A glutamate on a helix is the landmark of this site on Prp, a bacterial ribosomal-processing cysteine protease. All three binding loops of the starting nanobody reach it. Beside it lie a phenylalanine and a tryptophan on the same helix, and a strand of alternating greasy and charged residues.

The target sequence: MIRIATNGLTACQITGHAGYAPKGSDIVCAAVTGIWIGLGFSLEAHSDCLIDVKEIDDGYTMTISHPDASSDLLMKAFITSVSVIADSYPKHIKVITS

The starting nanobody: QVQLVESGGGLVQAGGSLRLSCAASGITLSRATNGWYRQAPGKERELVAGIQLVRGRLYYADSVKGRFTISRDNAKNTVYLQMNSLKPEDTAVYYCAAMDHLSGGKQYWGQGTQVTVSS

Predicted structure:
């Protein structure tokens, strides 16, 4: 199961594995991983915020300092995107908003 | 294997200058977000200067703006930190870092180089 935790605007964490299909054929894992990578690129491209990404035992944390309107919108888009996938694959993805 | 090797640290008097270098192998720095971090005794590691992968945007911590300059030589696969007007508060171990966005944000770190600024 992939677990995504966020405070909504300035922090997100991704941990675990989807377990939908064998490694290399897991479209659920690939979709969520792509959205996570896209968030990092989009924050650098479209916001003047700073991202700090830390590797943790079973995934990554991303924190945003100096947030702006663009980073707020990109975080909302990220949460929407992973939530739609989680609704389609509830046994494989969980999103936790605090 | 990815290796980042810092050099150029040392002891310098306040008001002096140092140039730090970070030579990379196993990773292309122009395809990563690059940064210099520092850690003083009893403090957390902080980002001092960076070059973002996207747009090449430069970052400086408020405490170093106007004194420090980050740059990169792509032909040498090396990132630099020019430190001018050094203060005792700049005393720390300085670490080079490279973040690989395509891995989900894996950070590669050098071993660090000591910078000591005497009054």
């Amino acid at each position: 199961m992939i677990r995504i935790a966020t405070n909504g605007l300035t922090a997100c964490q991704i941990t675990g594995h989807a377990g939908y299909a064998p490694k290399g054929s897991d479209i659920v894992c690939a979709a969520v991983t792509g959205i996570w990578i896209g968030l990092g690129f989009s924050l650098e491209a479209h916001s003047d915020c700073l991202i700090d990404v830390k590797e943790i035992d079973d995934g990554y944390t991303m924190t945003i300092s100096h947030p702006d309107a663009s980073s707020d919108l990109l975080m909302k888009a990220f949460i929407t995107s992973v939530s739609v996938i989680a609704d389609s694959y509830p046994k494989h993805i969980k999103v936790i908003t605090s | 294997q990815v290796q980042l090797v810092e050099s150029g640290g040392g002891l310098v008097q306040a008001g002096g200058s140092l140039r730090l270098s970070c030579a990379a192998s196993g990773i292309t720095l122009s395809r990563a977000t690059n940064g210099w971090y520092r850690q003083a005794p009893g403090k957390e590691r902080e980002l001092v200067a960076g070059i973002q992968l996207v747009r090449g945007r430069l970052y400086y911590a408020d405490s170093v703006k106007g004194r420090f300059t980050i740059s990169r030589d792509n032909a040498k696969n090396t990132v630099y930190l020019q430190m001018n007007s050094l203060k005792p508060e700049d005393t720390a171990v300085y670490y080079c870092a490279a973040m690989d966005h395509l891995s989900g944000g894996k950070q590669y770190w050098g071993q660090g180089t000591q910078v000591t600024v005497s009054s």

Residues are numbered sequentially along each chain, without an antibody numbering scheme. Every structure and outcome here is a computed prediction, untested by experiment. Each mutant is made from, and compared with, the best design so far, which we call the working design.

The first mutant changes the binder's Leu53 to Ile and Lys106 to Phe. Leu53, in CDR2, rests on the target's Phe41 and hydrogen-bonds through its backbone to that glutamate, Glu44. Lys106, in CDR3, forms a salt bridge with the target's Glu55 and lies against Tyr60. Predicted affinity falls sharply, and no reliable complex emerges. Isoleucine branches closer to the backbone and phenylalanine cannot pair with an acid, so either could be responsible.

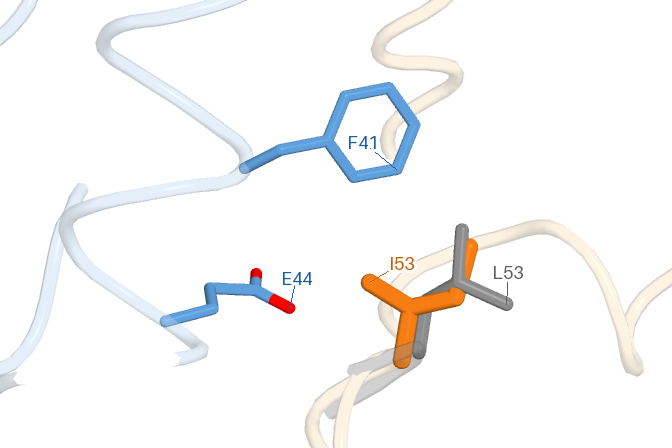
Leu53 to Ile near the target's Phe41 and Glu44, with the old side chain gray, the new one orange and target residues blue. Throughout, dashed lines are the polar contacts of just the one model drawn; the discussion ignores those that don't recur across predictions.

Next, CDR2 takes Val54 to Tyr and Arg55 to Lys. Val54 nestles against the target's Phe41, Glu44 and Ala45. Arg55 pairs with its Asp48 and hydrogen-bonds to the backbone of Glu44, Ala45 and Ser47. The predicted effect is negative, and the binder's placement becomes uncertain. Tyrosine may be too large here, and lysine keeps the charge but lacks arginine's broad fan of hydrogen-bond donors.

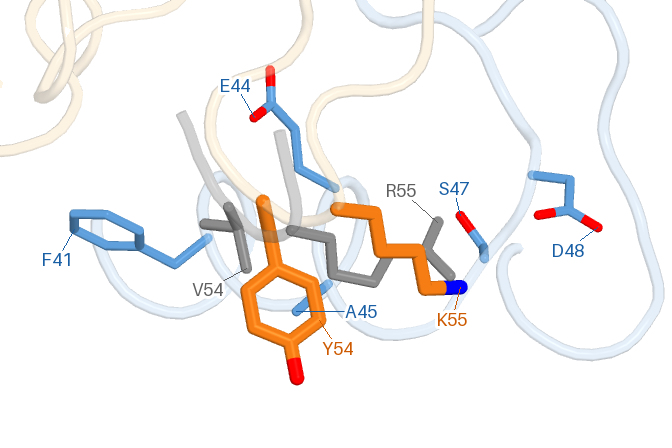
Val54 to Tyr and Arg55 to Lys beside the target's Phe41, Glu44, Ala45, Ser47 and Asp48.

Ala32 to Phe in CDR1 comes with Gly104 to Leu in CDR3. Ala32 has no lasting contact, and Gly104 offers only a backbone hydrogen bond to the target's Trp36. Predicted binding is improved, and this becomes the working design. Leu104 keeps the bond and adds packing against the target's Trp36, Ile37 and Tyr60, while Phe32 stays out of contact. Covering that hydrophobic patch is the likelier source of the gain, though the edits are not tested separately.

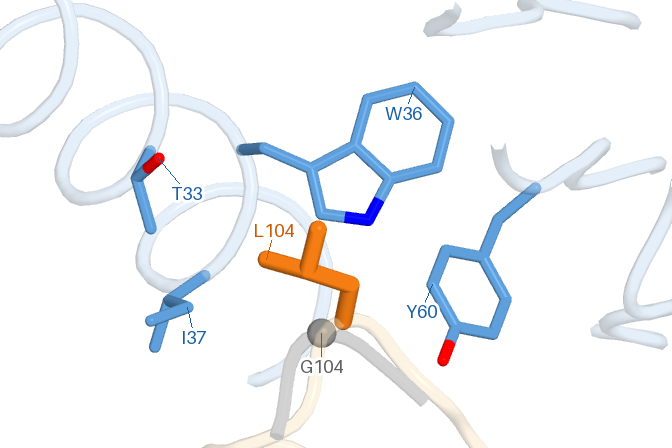
Gly104 to Leu among the target's Thr33, Trp36, Ile37 and Tyr60.

The binder's Thr33, a CDR1 residue hydrogen-bonded to the target's Glu44, now changes to Ile, and Leu53, on the target's Phe41, changes to Arg. Predicted binding is greatly reduced, with no dependable pose. Isoleucine has no hydroxyl to offer the glutamate, and arginine brings charge to a greasy contact; both are plausible costs.

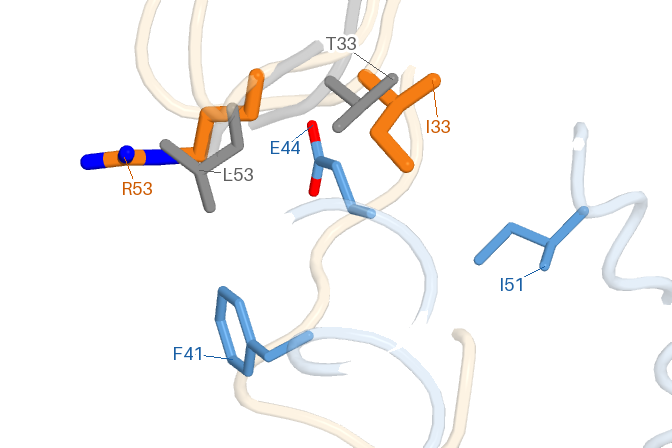
Leu53 to Arg and the binder's Thr33 to Ile near the target's Phe41, Glu44 and Ile51.

Val54 to Tyr returns, this time with His101 to Gly. Val54 sits on the target's helix, as does CDR3's His101, which covers Gly40, Phe41 and Glu44 and hydrogen-bonds to the glutamate. The predicted effect is strongly negative, and the complex is again unresolved. Glycine removes the ring and loosens the loop, which probably adds to any crowding by tyrosine.

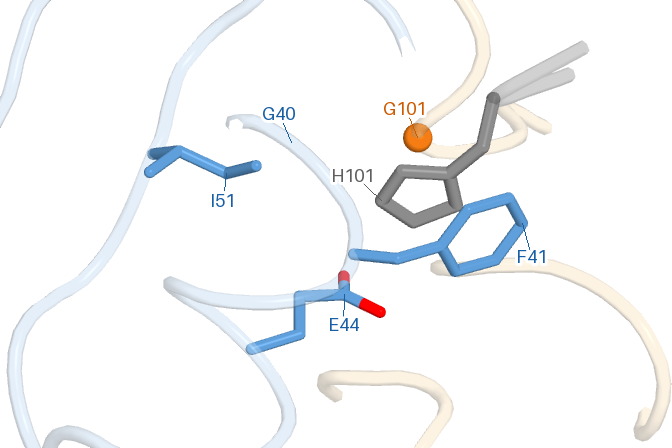
His101 to Gly beside the target's Gly40, Phe41, Glu44 and Ile51.

Another mutant pairs Tyr59 to Phe with Gly105 to Ser. Tyr59, in CDR2, leans on the target's Leu50, and Gly105, in CDR3, just grazes its Val53. Predicted affinity falls steeply, leaving no trustworthy pose. The contacts do not explain this, although the loop may need a backbone shape that glycine adopts most easily.

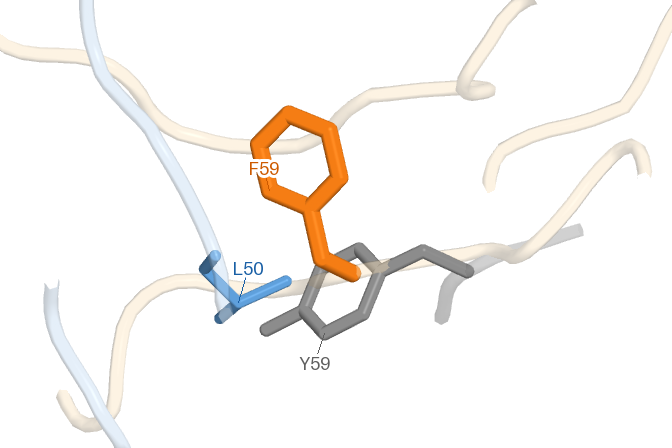
Tyr59 to Phe next to the target's Leu50.

Within CDR3, Ser103 goes to Arg and Lys106 to His. Ser103 by now only brushes the target's Tyr60, while Lys106 lies on that ring and pairs with Glu55. Predicted affinity rises, and both edits enter the working design. Arg103 remains peripheral. His106 gives up the salt bridge but both packs against Tyr60 and hydrogen-bonds to it, suggesting that a polar ring may suit this spot better than a flexible charge.

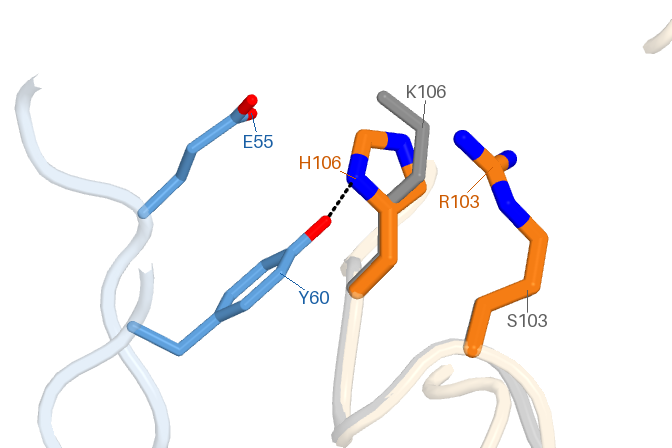
Lys106 to His and Ser103 to Arg near the target's Glu55 and Tyr60.

Then come Gln52 to Met and His106 back to Lys. Gln52, in CDR2, lies against the target's Glu44, and His106 holds its Tyr60. The predicted effect is negative and large. Met52 still touches Glu44, but Lys106 finds no stable partner. Losing the Tyr60 contact could matter, as could replacing an amide beside the glutamate with a nonpolar chain.

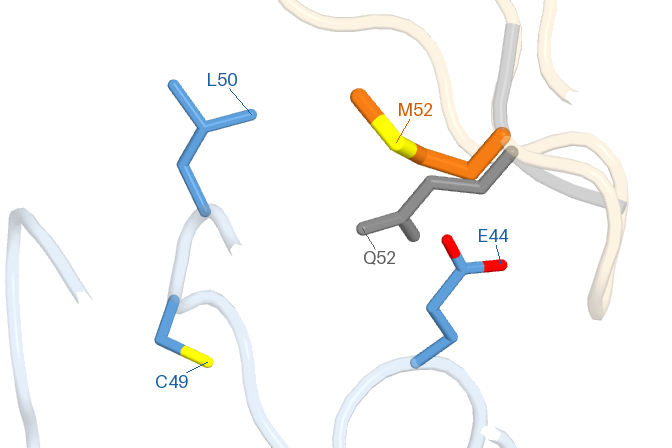
Gln52 to Met near the target's Glu44, Cys49 and Leu50.

Leu102 to Met and Gln107 to Tyr both alter CDR3. Leu102 touches the target's Phe41, and Gln107 skims its Asp52 and Val53. Predicted binding is reduced. Met102 extends to Ile37 and Tyr107 settles on Val53, but the binder's Met99 loses Val53, and His106 switches its hydrogen bond from the target's Tyr60 to Glu55. The new packing seems to come at the expense of existing contacts.

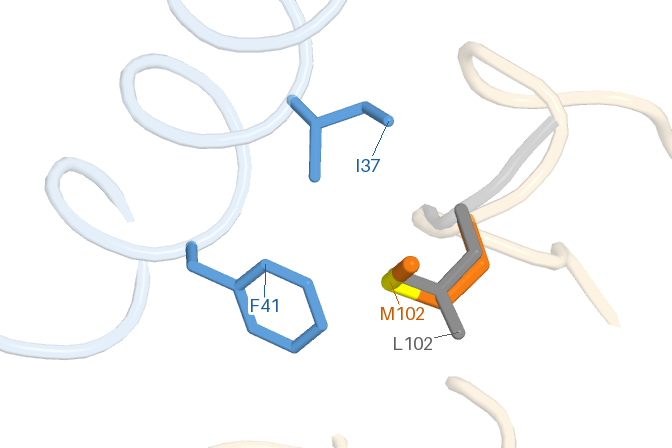
Leu102 to Met beside the target's Ile37 and Phe41.

The same positions now take Leu102 to Tyr and Gln107 to Lys, again starting from contact with the target's Phe41 and a light touch on its strand. The predicted effect is positive, and the pair is carried forward. Tyr102 stays on Phe41, while Lys107 makes a salt bridge with Asp52 and a hydrogen bond to the backbone of Val53. The binder's framework Tyr37 also bonds to the target's Asp52, and its Gln52 to the target's Cys49 backbone. A better polar match along the strand is a likely reason, though the tyrosine may contribute.

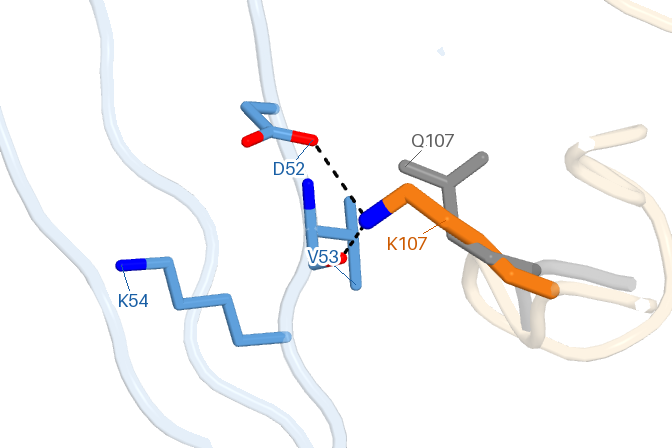
Gln107 to Lys alongside the target's Asp52, Val53 and Lys54.

Leu53 to Val is combined with Gly105 to Leu. Leu53 has its Phe41 contact and backbone bond to Glu44, while Gly105 scarcely meets the target's Val53 and Tyr60. Predicted affinity falls a long way. The shorter valine hardly reaches Phe41 and loses the bond. Leu105 packs against the target's Val53, but neighbouring Leu104 lets go of Ile37, so the added bulk may displace the loop.

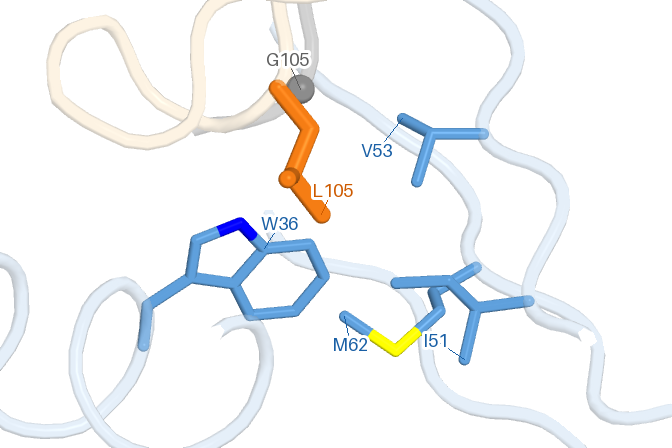
Gly105 to Leu among the target's Trp36, Ile51, Val53 and Met62.

Two reversions follow, His106 to Lys and Lys107 to Gln. His106 rests on the target's Tyr60, and Lys107 grips its Asp52 and Val53. Predicted binding is reduced. Lys106 regains Glu55 and stays on Tyr60, and Gln107 hydrogen-bonds to both of its predecessor's partners. However, the salt bridge to Asp52 is gone, as are the bonds from the binder's Tyr37 and Gln52. Positive charge appears more useful at 107 than at 106.

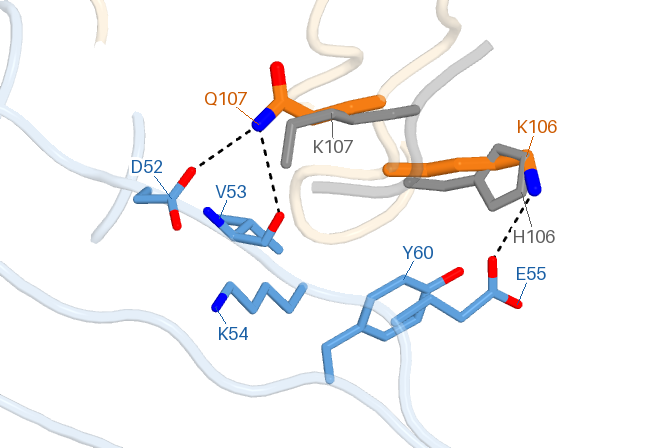
His106 to Lys and Lys107 to Gln along the target's Asp52 to Glu55 stretch and Tyr60.

Gln52 to Arg arrives with Leu104 to Arg. Gln52 touches the target's Glu44 and Cys49 backbone, and Leu104 lies among its Thr33, Trp36, Ile37 and Tyr60. Predicted binding is heavily reduced. Arg52 keeps the old contacts, while Arg104 hydrogen-bonds to the target's Thr33 but loses Ile37. The binder's Arg57 also takes over Arg55's bonds to the Glu44 and Ser47 backbone. Charge in a hydrophobic patch and a rearranged CDR2 are both possible causes.

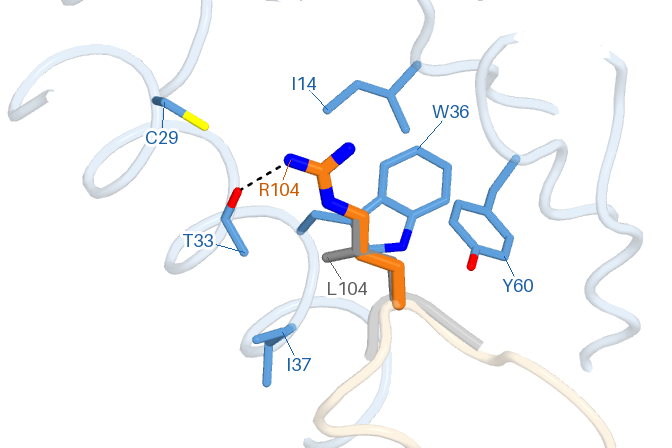
Leu104 to Arg amid the target's Ile14, Cys29, Thr33, Trp36, Ile37 and Tyr60.

With Leu53 to Ala and Leu104 to Tyr, the edits replace the leucines on the target's Phe41 and its Trp36 patch. Predicted affinity falls. Ala53 keeps the backbone bond to Glu44 but leaves Phe41. Tyr104 reaches the target's Ile14 and hydrogen-bonds to its Thr33, yet misses Ile37, and the binder's Tyr37 releases Asp52. The extra reach apparently does not repay the lost contacts.

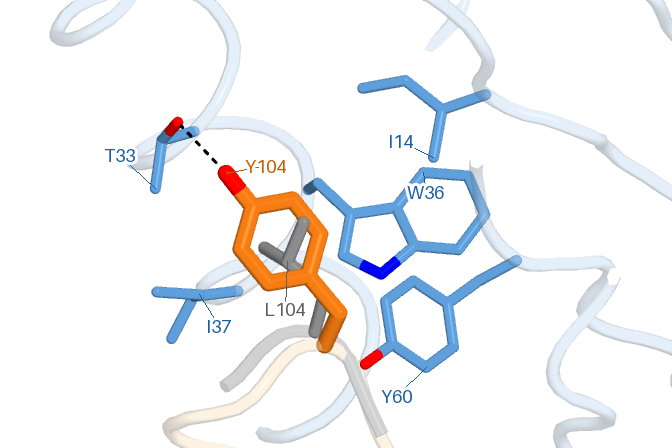
Leu104 to Tyr among the target's Ile14, Thr33, Trp36, Ile37 and Tyr60.

His101 to Arg and Lys107 to Tyr change the residues bonded to the target's Glu44 and Asp52, respectively. The predicted effect is strongly negative, and no convincing pose is found. Arginine could pair with a glutamate, but may not fit where the compact ring lies over Gly40, and tyrosine forfeits the salt bridge.

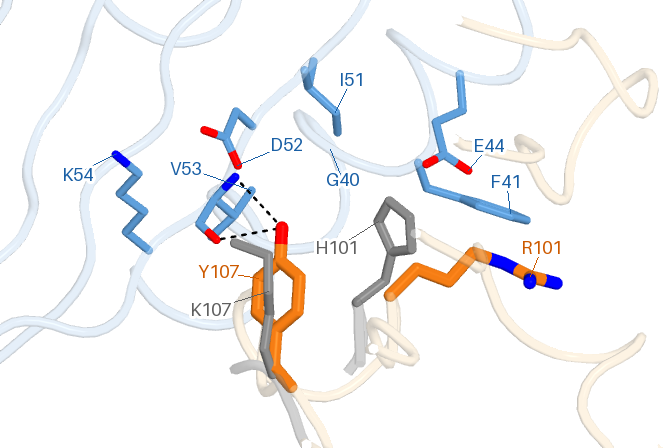
His101 to Arg and Lys107 to Tyr near the target's Gly40, Phe41, Glu44 and Ile51 to Lys54.

Tyr102 to Pro and Leu104 to Ser replace the CDR3 residues on the target's Phe41 and its Trp36 patch. Predicted binding is much reduced. Pro102 sits on Gly40, Phe41 and Glu44, while Ser104 loses Trp36 and only skirts the strand and Tyr60. The binder's Thr33 also releases Glu44. A rigid proline and a small polar residue in place of leucine probably shift the whole loop.

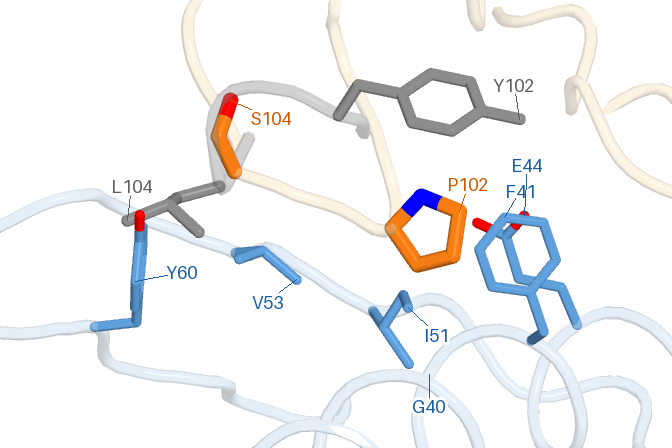
Leu104 to Ser and Tyr102 to Pro, with the old binder laid onto the new pose, near the target's Gly40, Phe41, Glu44, Ile51, Val53 and Tyr60.

The best design overall therefore carries Ala32 to Phe, Leu102 to Tyr, Ser103 to Arg, Gly104 to Leu, Lys106 to His and Gln107 to Lys. Its predicted binding is greatly improved over the start, and its interface is modelled with confidence.

The final sequence: QVQLVESGGGLVQAGGSLRLSCAASGITLSRFTNGWYRQAPGKERELVAGIQLVRGRLYYADSVKGRFTISRDNAKNTVYLQMNSLKPEDTAVYYCAAMDHYRLGHKYWGQGTQVTVSS

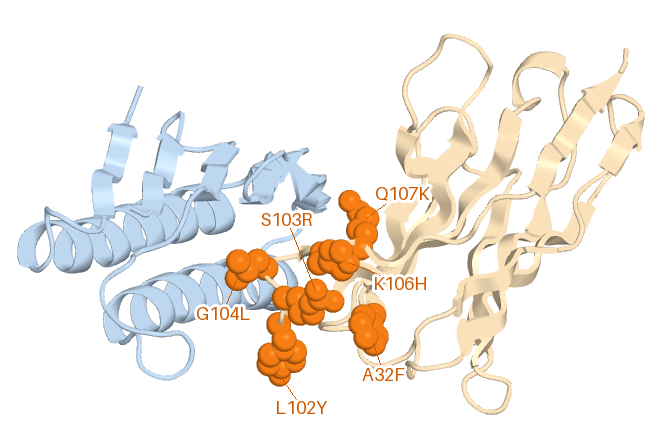
The final complex, with the target pale blue, the binder pale orange and side chains that differ from the start as orange spheres.

Because the edits come in pairs, what this target wants is partly inference. Around its Glu44, the predictions favor keeping the binder's polar Thr33, Gln52 and His101, with Arg55 reaching the helix end and Asp48. Its Phe41 suits hydrophobic cover from Leu53, Val54 and Tyr102, and its Trp36, Ile37 and Tyr60 patch suits a leucine at 104, with His106 alongside. Along the strand, the favored arrangement puts the binder's Tyr59 and Met99 on the greasy residues and a positive charge at 107 facing Asp52.

The predictions argue against replacing Leu53 or His101, enlarging Val54 or Gly105, putting charged or small polar residues at 104, and placing tyrosine at 107. New contacts tend to disappoint when they disturb those already holding the helix and strand.